# Tuning a helical minibinder against an LprI-like domain

The target was a lysozyme inhibitor LprI-like N-terminal domain-containing protein. The site in question spanned several of its helices and the neighboring loops, a largely polar surface with many acidic side chains.

Target sequence: MKSMAWLVLLAVACGAQAAEEESTPCDNVESDQQGYACAAYNKQTAERELKAAYDDLIQRIRDQYADESDKAAALSAKMEAAEKLWAQLRDADCKVETYAEKPGSKAFEAAWNTCVAQRSDERSEYLQSIGQQ

Starting minibinder, 71 residues: SQEELQALKEDYAETVAEAEKVLAMYEASKVDPNVSPQETSLLKIEHRNLLRKLRRLAQQIQILGWHLRKQ

This is the structural model for those sequences.
């Protein structure tokens, strides 16, 4: 019952022009299997949003330095290097956060996916802040 | 705990209200000649961040709620 109220509120917040959110594995979790599916869905969604934030940043860099292609390329290369280092840190942190879970178990997978989703959402907010001041 | 779950639900409801407010400000800004494109962009980003927070809260509410029902 409560998950139906969440769907309605999100649809209203998105407005009429946006496609309404379809049913997701997170709408009404009533089993361990649904909880595992919700965690996987959140990771997939967070990673897709992170890629979009990264691509948007690269485009903003190109637009800002449209007449200075060497500067645009240099800054884009720094962002690429930073993203690789961030991904290594994310994996190391998620290994710490999932240490108590049995490797190969569904509980481990769900905890891993939840950690990656949270870290990816945090990274997306950072990337979106760059050059927006 | 049930207290933690209730706090998450309250945060969700508050965040919905803020997201609705920011969306309205964003839509109004697009047709207001006195609002710069930069100001409109910041509102769009703020709204996107609120929607991301709502997704995270919804997951937390569903997972915690399930764990509490299992106990």
């Amino acid at each position: 019952m409560k998950s139906m109220a969440w769907l309605v509120l999100l649809a209203v917040a998105c407005g009429a022009q946006a496609a309404e959110e379809e049913s997701t594995p997170c709408d009404n979790v009533e089993s361990d299997q649904q909880g595992y599916a919700c965690a996987a869905y959140n990771k997939q969604t967070a990673e897709r949003e992170l890629k979009a934030a990264y691509d948007d940043l690269i485009q903003r860099i190109r637009d800002q330095y449209a007449d200075e292609s060497d500067k645009a390329a240099a800054l884009s290369a720094k962002m690429e290097a930073a993203e690789k280092l961030w991904a290594q840190l994310r994996d190391a942190d998620c290994k710490v956060e999932t240490y108590a879970e049995k490797p190969g178990s569904k509980a481990f997978e769900a905890a891993w996916n939840t950690c990656v989703a949270q870290r990816s959402d945090e990274r997306s907010e950072y990337l979106q802040s760059i050059g927006q001041q | 705990s049930q207290e933690e779950l209730q706090a998450l639900k309250e945060d969700y409801a508050e965040t919905v209200a803020e997201a609705e407010k920011v969306l309205a400000m964003y839509e109004a800004s697009k047709v207001d000649p006195n609002v710069s494109p930069q100001e409109t962009s910041l509102l769009k980003i703020e709204h996107r961040n609120l929607l991301r927070k709502l997704r995270r809260l919804a997951q937390q509410i569903q997972i915690l709620g399930w764990h509490l029902r299992k106990q």

The binder laid its second helix across this site. At one end, binder L42 and I45 rested against target Q132. In the middle, binder R52 and R55 formed salt bridges with an acidic patch, while Q59 hydrogen-bonded to target N42. At the other end, binder Q62, W66, R69 and K70 met the target stretch from V29 to D32.

Each mutant carried one replacement in the binder and was compared with the baseline, meaning the best design up to that point. All structures were computed, and every verdict on binding is a prediction drawn from those models, with nothing measured.

## 1. K to W at position 9

Replacing K with W at position 9 seemed inconsequential for predicted binding. This position sat on the first helix, where lysine had no lasting contact with the target. Tryptophan reached target A5, but that touch away from the main site apparently added little. The starting design remained the baseline.

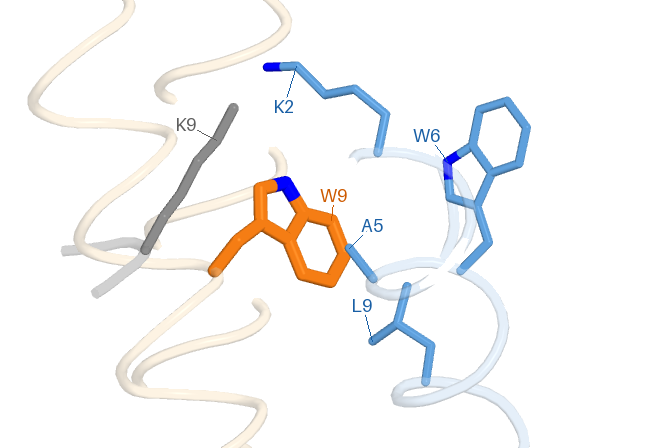
K to W at position 9, with the old side chain in gray, the new one in orange, and target K2, A5, W6 and L9 in blue. These views use one predicted model apiece and draw its polar contacts as dashes; the text goes by what most predictions agree on, which may be fewer bonds.

## 2. S to Y at position 41

The effect of S to Y at position 41 was favorable for predicted binding. Serine, early in the second helix, had only grazed target Q132. Tyrosine lay against that residue and hydrogen-bonded to target D56 and R60, while binder I45 moved from target Q132 to Q128. The ring probably helped by carrying a hydroxyl across a gap that serine was too short to span. This mutant became the baseline.

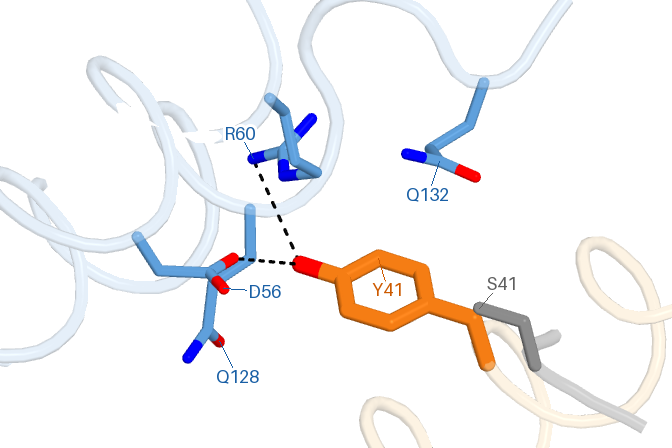
S to Y at position 41, with target D56, R60, Q128 and Q132.

## 3. Q to L at position 62

Swapping Q for L at position 62 left a far weaker predicted binder. Glutamine had nestled against the target loop from D27 to V29, hydrogen-bonding to the backbone of D27 and V29. Leucine is similar in size but cannot form such bonds, a likely reason for the drop. The mutant could not be placed reliably on the target, and Q62 stayed.

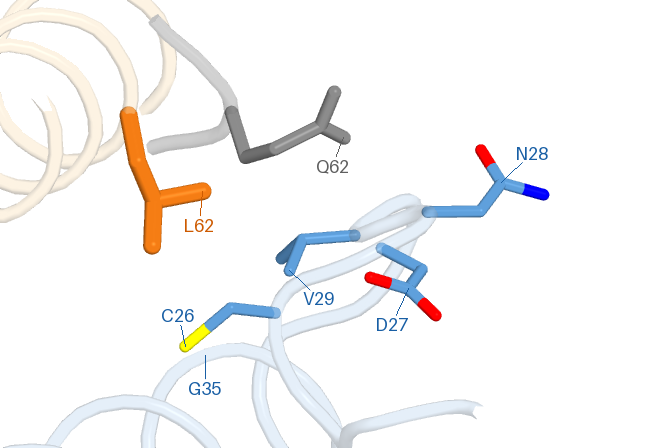
Q to L at position 62, with target C26, D27, N28, V29 and G35.

## 4. R to T at position 55

R to T at position 55 left the binder's modeled hold looser than the baseline's. From the middle of the helix, arginine had formed salt bridges with target E49 and D121, touched N42 and T45, and hydrogen-bonded to the backbone of N42. Threonine made no consistent contact, presumably because it lacked both the reach and the charge.

The binder shifted, and its R56 and Q59 found new contacts, but the losses included the salt bridge from binder R52 to target E49. The baseline kept R55.

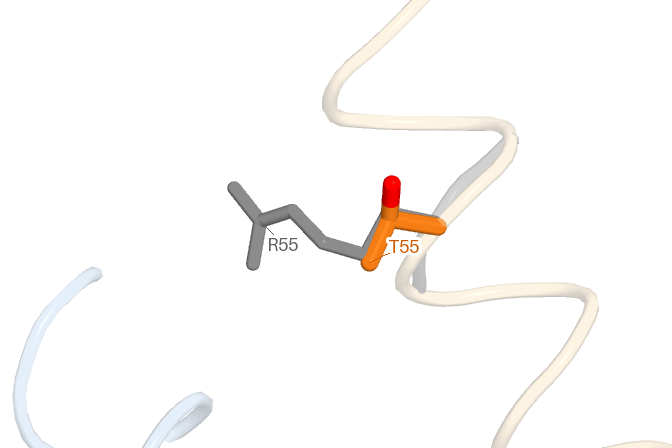
R to T at position 55, with the old binder superimposed on the new pose and no target residue near enough to draw.

## 5. Y to Q at position 41

Here Y to Q at position 41 lowered predicted binding. The hydrogen bonds to target D56 and R60 disappeared, and glutamine only brushed Q132. The binder moved, with its I45 returning to target Q132. A polar tip alone seemed insufficient without tyrosine's length and rigid ring, so Y41 stayed.

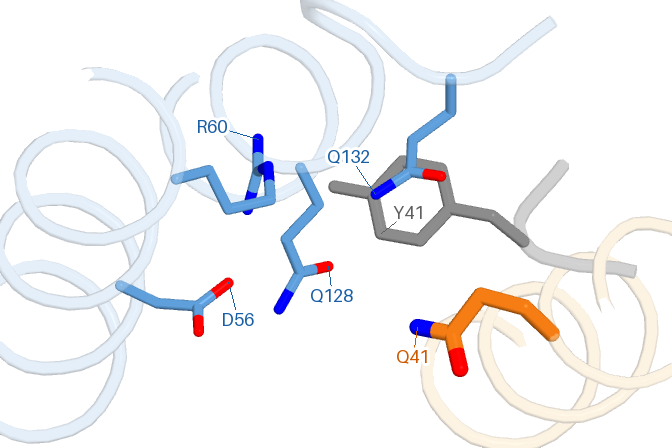
Y to Q at position 41, with target D56, R60, Q128 and Q132.

## 6. Q to R at position 62

With Q to R at position 62, recognition of the target was predicted to deteriorate sharply. No dependable bound arrangement emerged, so arginine's contacts were unknown. Arginine can donate hydrogen bonds, and the nearby target loop was acidic, yet it fared poorly, as leucine had. This suggested that the backbone around target D27 and V29 suited the size and geometry of glutamine's amide. The baseline was unchanged.

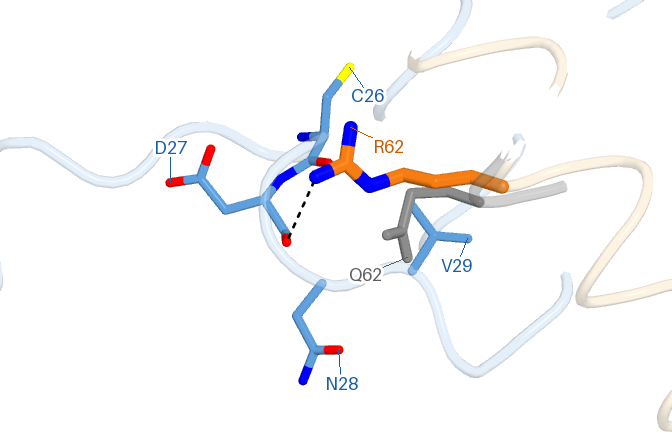
Q to R at position 62, with target C26, D27, N28 and V29.

## 7. Q to Y at position 38

Placed in the baseline, Q to Y at position 38 appeared unfavorable to modeled binding. Glutamine, near the start of the second helix, had hydrogen-bonded to the backbone of target Q132. Tyrosine merely leaned on that residue. The binder also shifted, losing the salt bridge from its R56 to target D121 and the contact between its I63 and target G35. Extra bulk at one end may have disturbed the fit farther along, and Q38 was retained.

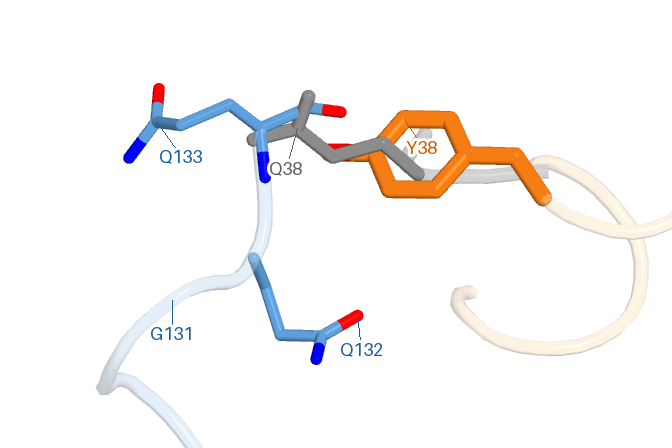
Q to Y at position 38, with target G131, Q132 and Q133.

## 8. I to Y at position 45

The predicted effect of I to Y at position 45 was about neutral. Isoleucine had rested on target Q128. Tyrosine kept that contact, reached target E125 and hydrogen-bonded to its backbone. The contacts did not explain why these additions brought no clear benefit. The baseline kept I45.

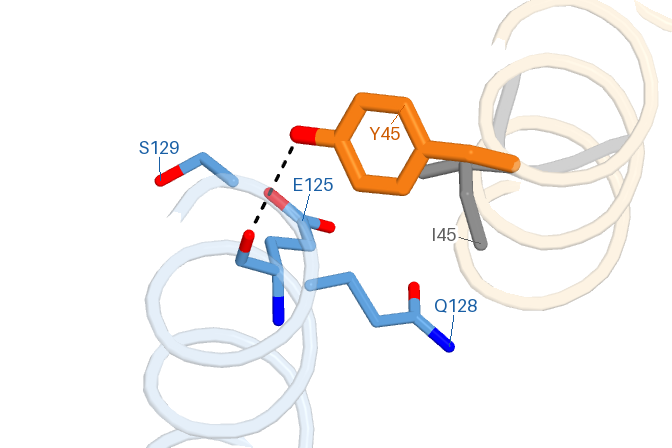
I to Y at position 45, with target E125, Q128 and S129.

## 9. Y to E at position 41

Exchanging Y for E at position 41 gave a weaker predicted binder. Glutamate held none of tyrosine's contacts with target D56, R60 and Q132, and binder I63 came away from target G35 as the pose changed. A salt bridge to target R60 was conceivable, but glutamate may have been too short or been repelled by the neighboring D56. The replacement was dropped.

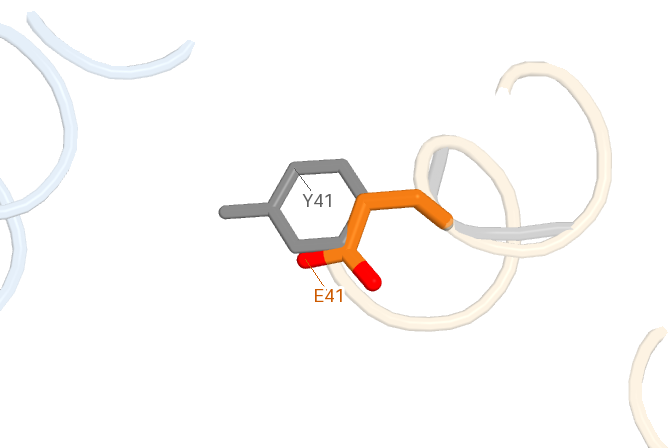
Y to E at position 41, with the old binder overlaid on the new pose and no target residue close enough to show.

## 10. Y to T at position 41

Y to T at position 41 loosened the computed hold on the target. Much like the original serine, threonine only skimmed target Q132 and made no bond to D56 or R60, probably for lack of reach. The binder settled differently: its I45 regained target Q132, but its R56 lost the salt bridge to target D121 and its Q59 lost a hydrogen bond to target T114. Tyrosine stayed in the baseline.

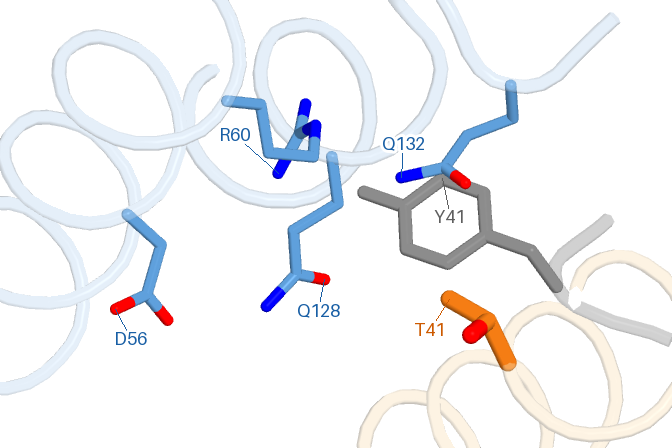
Y to T at position 41, with target D56, R60, Q128 and Q132.

## 11. Y to F at position 41

In this mutant, Y to F at position 41 reduced predicted binding. Phenylalanine is tyrosine without the hydroxyl, so the comparison isolated that group. The ring still lay against target Q132, but the hydrogen bonds to D56 and R60 were gone. In the shifted pose, binder Q59 lost its bond to target T114, and binder I63 traded target G35 for C38.

Together, the variants at this position suggested that it needed both the ring's reach and the hydroxyl at its tip. Y41 was kept.

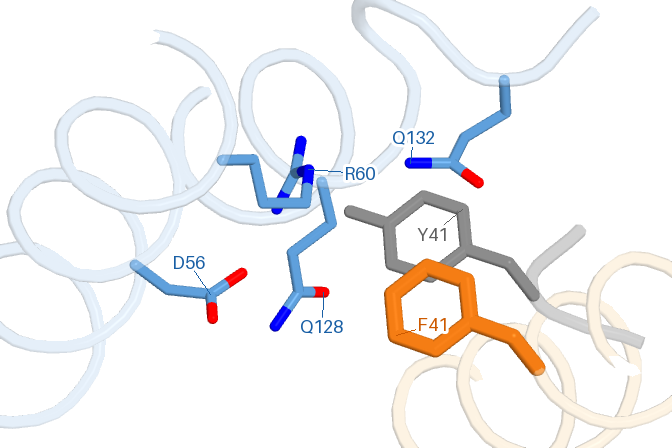
Y to F at position 41, with target D56, R60, Q128 and Q132.

## 12. W to Y at position 66

With W to Y at position 66, recognition of the target was expected to improve. Tryptophan, toward the end of the helix, had covered target V29, E30 and S31 and hydrogen-bonded to D32. Tyrosine preserved all of this, and it also pressed against D32 and bonded to its backbone. A hydroxyl can both donate and accept hydrogen bonds, whereas tryptophan's ring NH only donates, which may explain the better fit. This mutant, carrying Y41 and Y66, became the baseline.

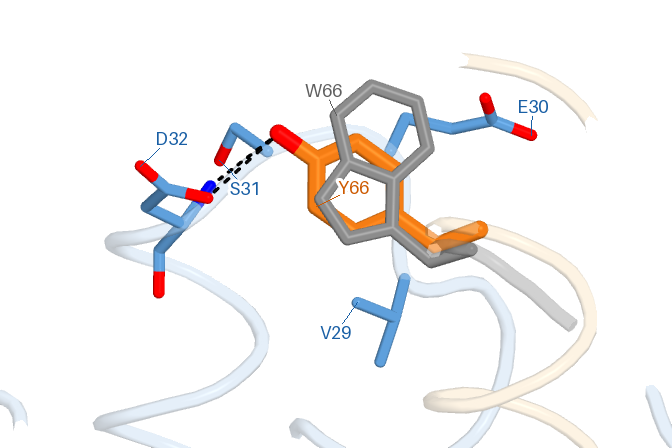
W to Y at position 66, with target V29, E30, S31 and D32.

## 13. R to Y at position 52

Swapping R for Y at position 52 produced a much weaker predicted binder. Arginine had formed a salt bridge with target E49, lain against D121 and E125, and hydrogen-bonded to Q128. The tyrosine mutant had no trustworthy placement on the target. A flexible, positive side chain probably suited this cluster of acids far better than a stiff, neutral ring, and R52 stayed.

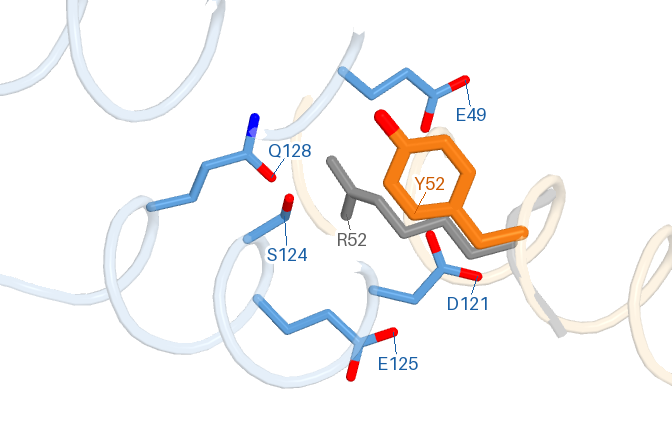
R to Y at position 52, with the mutant superimposed on the earlier design's pose beside target E49, D121, S124, E125 and Q128.

## 14. Y to I at position 66

Y to I at position 66 left the predicted hold far looser than the baseline's. Tyrosine had spanned target V29 to D32, whereas the isoleucine mutant's bound position was too uncertain to interpret. Isoleucine lacks both the broad flat face and the hydrogen-bonding group that tyrosine and tryptophan share, and either loss could have mattered. The baseline retained Y66.

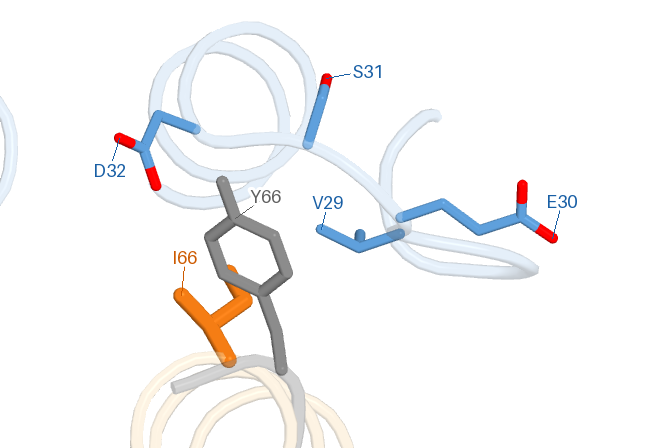
Y to I at position 66, with target V29, E30, S31 and D32.

## 15. Q to L at position 59

Here Q to L at position 59 greatly lowered modeled binding. Leucine still touched target C38 but could not reproduce glutamine's hydrogen bonds to N42 and T114. Farther along, binder I63 lost its packing against target G35, as did binder Y66 against target D32. The amide seemed to anchor this part of the helix in a way that nonpolar contact could not. Q59 stayed.

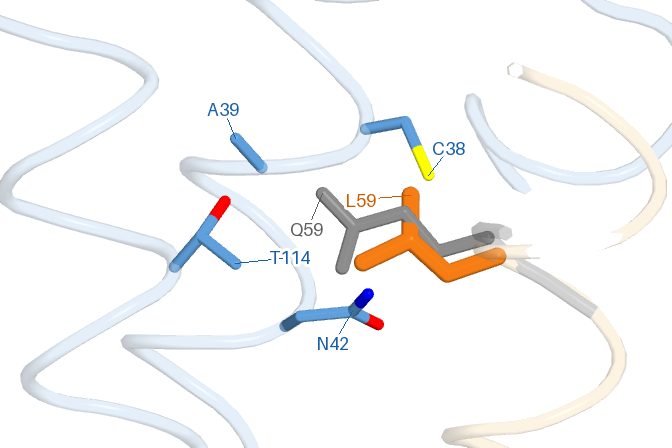
Q to L at position 59, with target C38, A39, N42 and T114.

## 16. L to I at position 42

After L to I at position 42, predicted recognition continued essentially unaltered. Leucine had sat against target Q132, while isoleucine, which branches closer to the backbone, hardly reached it. That contact at the edge of the site apparently contributed little. The baseline kept L42.

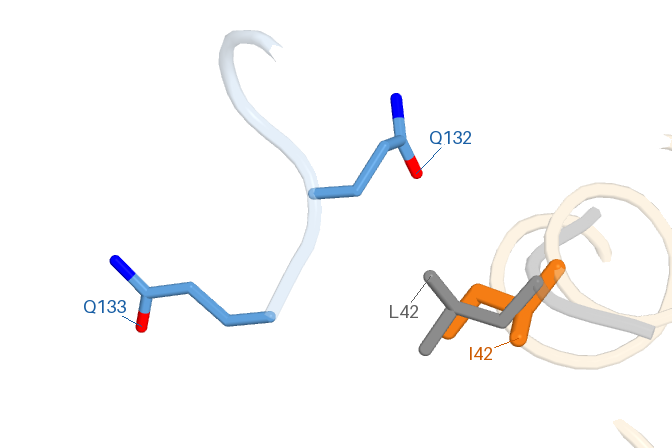
L to I at position 42, with target Q132 and Q133.

## 17. A to K at position 58

A to K at position 58, placed in the baseline, appeared favorable to predicted binding. Alanine had made no stable contact. Lysine stretched along target C26 and D27 and formed a salt bridge with D27.

The binder shifted, and its Q38 gained a hydrogen bond to target Q132. There were losses too: binder Y41 gave up its bond to target D56, binder R55 its salt bridge to target E49, and binder Q62 its bond to the backbone of target D27. The new charge pair and packing plausibly outweighed these, and the mutant became the baseline.

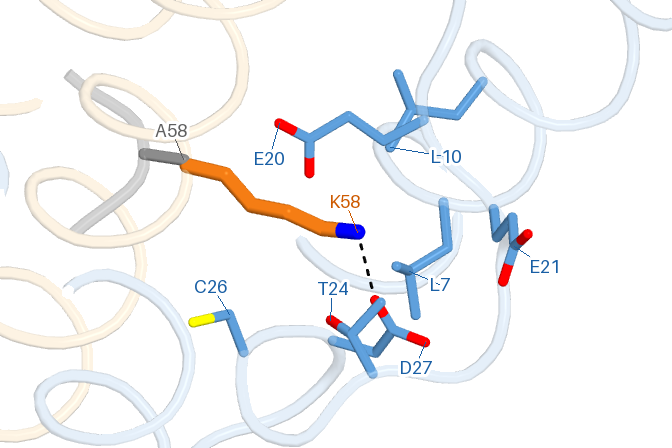
A to K at position 58, with nearby target residues including E20, E21, T24, C26 and D27.

## The resulting design

The best design overall combined S to Y at position 41, A to K at position 58 and W to Y at position 66. Its predicted binding was far better than that of the starting design, and its interface was modeled with confidence.

Final sequence: SQEELQALKEDYAETVAEAEKVLAMYEASKVDPNVSPQETYLLKIEHRNLLRKLRRLKQQIQILGYHLRKQ

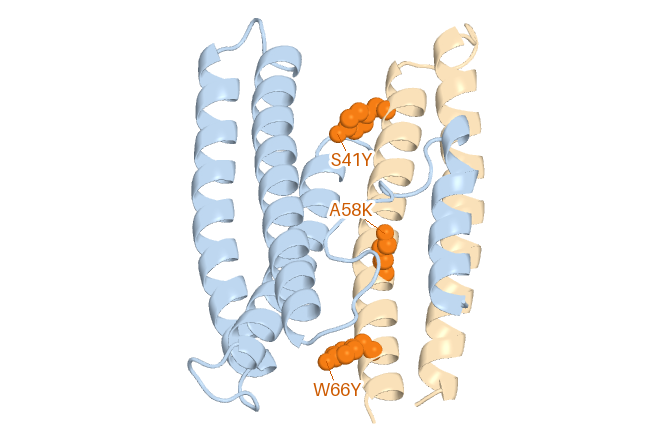
The whole final complex, with the target in pale blue, the binder in pale orange and the side chains that differ from the start as orange spheres.

## What this target wants from a binder

The predictions favored a long helix that offered positive charge to the target's acids. Binder R52 and R55 served the central patch around target E49 and D121, and a neutral replacement at either lowered predicted binding, severely so for tyrosine at 52. Binder K58 extended the pattern to target D27. Binder R56, R69 and K70 also formed salt bridges in the final model, though they were never varied.

The models also favored glutamine where hydrogen bonds seemed to need precise placement: binder Q59 against target N42 and T114, and binder Q62 against the backbone of target V29. Leucine at either position, or arginine at 62, carried a large predicted cost. Glutamine was preferred over tyrosine at binder position 38 as well.

Toward each end of the interface, the predictions favored a ring with a polar tip. Binder Y41, reaching target R60 and Q132, outranked serine, threonine, glutamine, glutamate and phenylalanine. Binder Y66, covering target V29 to D32, outranked tryptophan and was far ahead of isoleucine. Binder positions 9, 42 and 45 were indifferent to the one replacement tried at each. By these predictions, the main things to avoid were shortening side chains that had to reach across the interface, removing positive charge opposite the acidic patch, and trading a well-placed hydrogen-bonding group for a purely nonpolar one.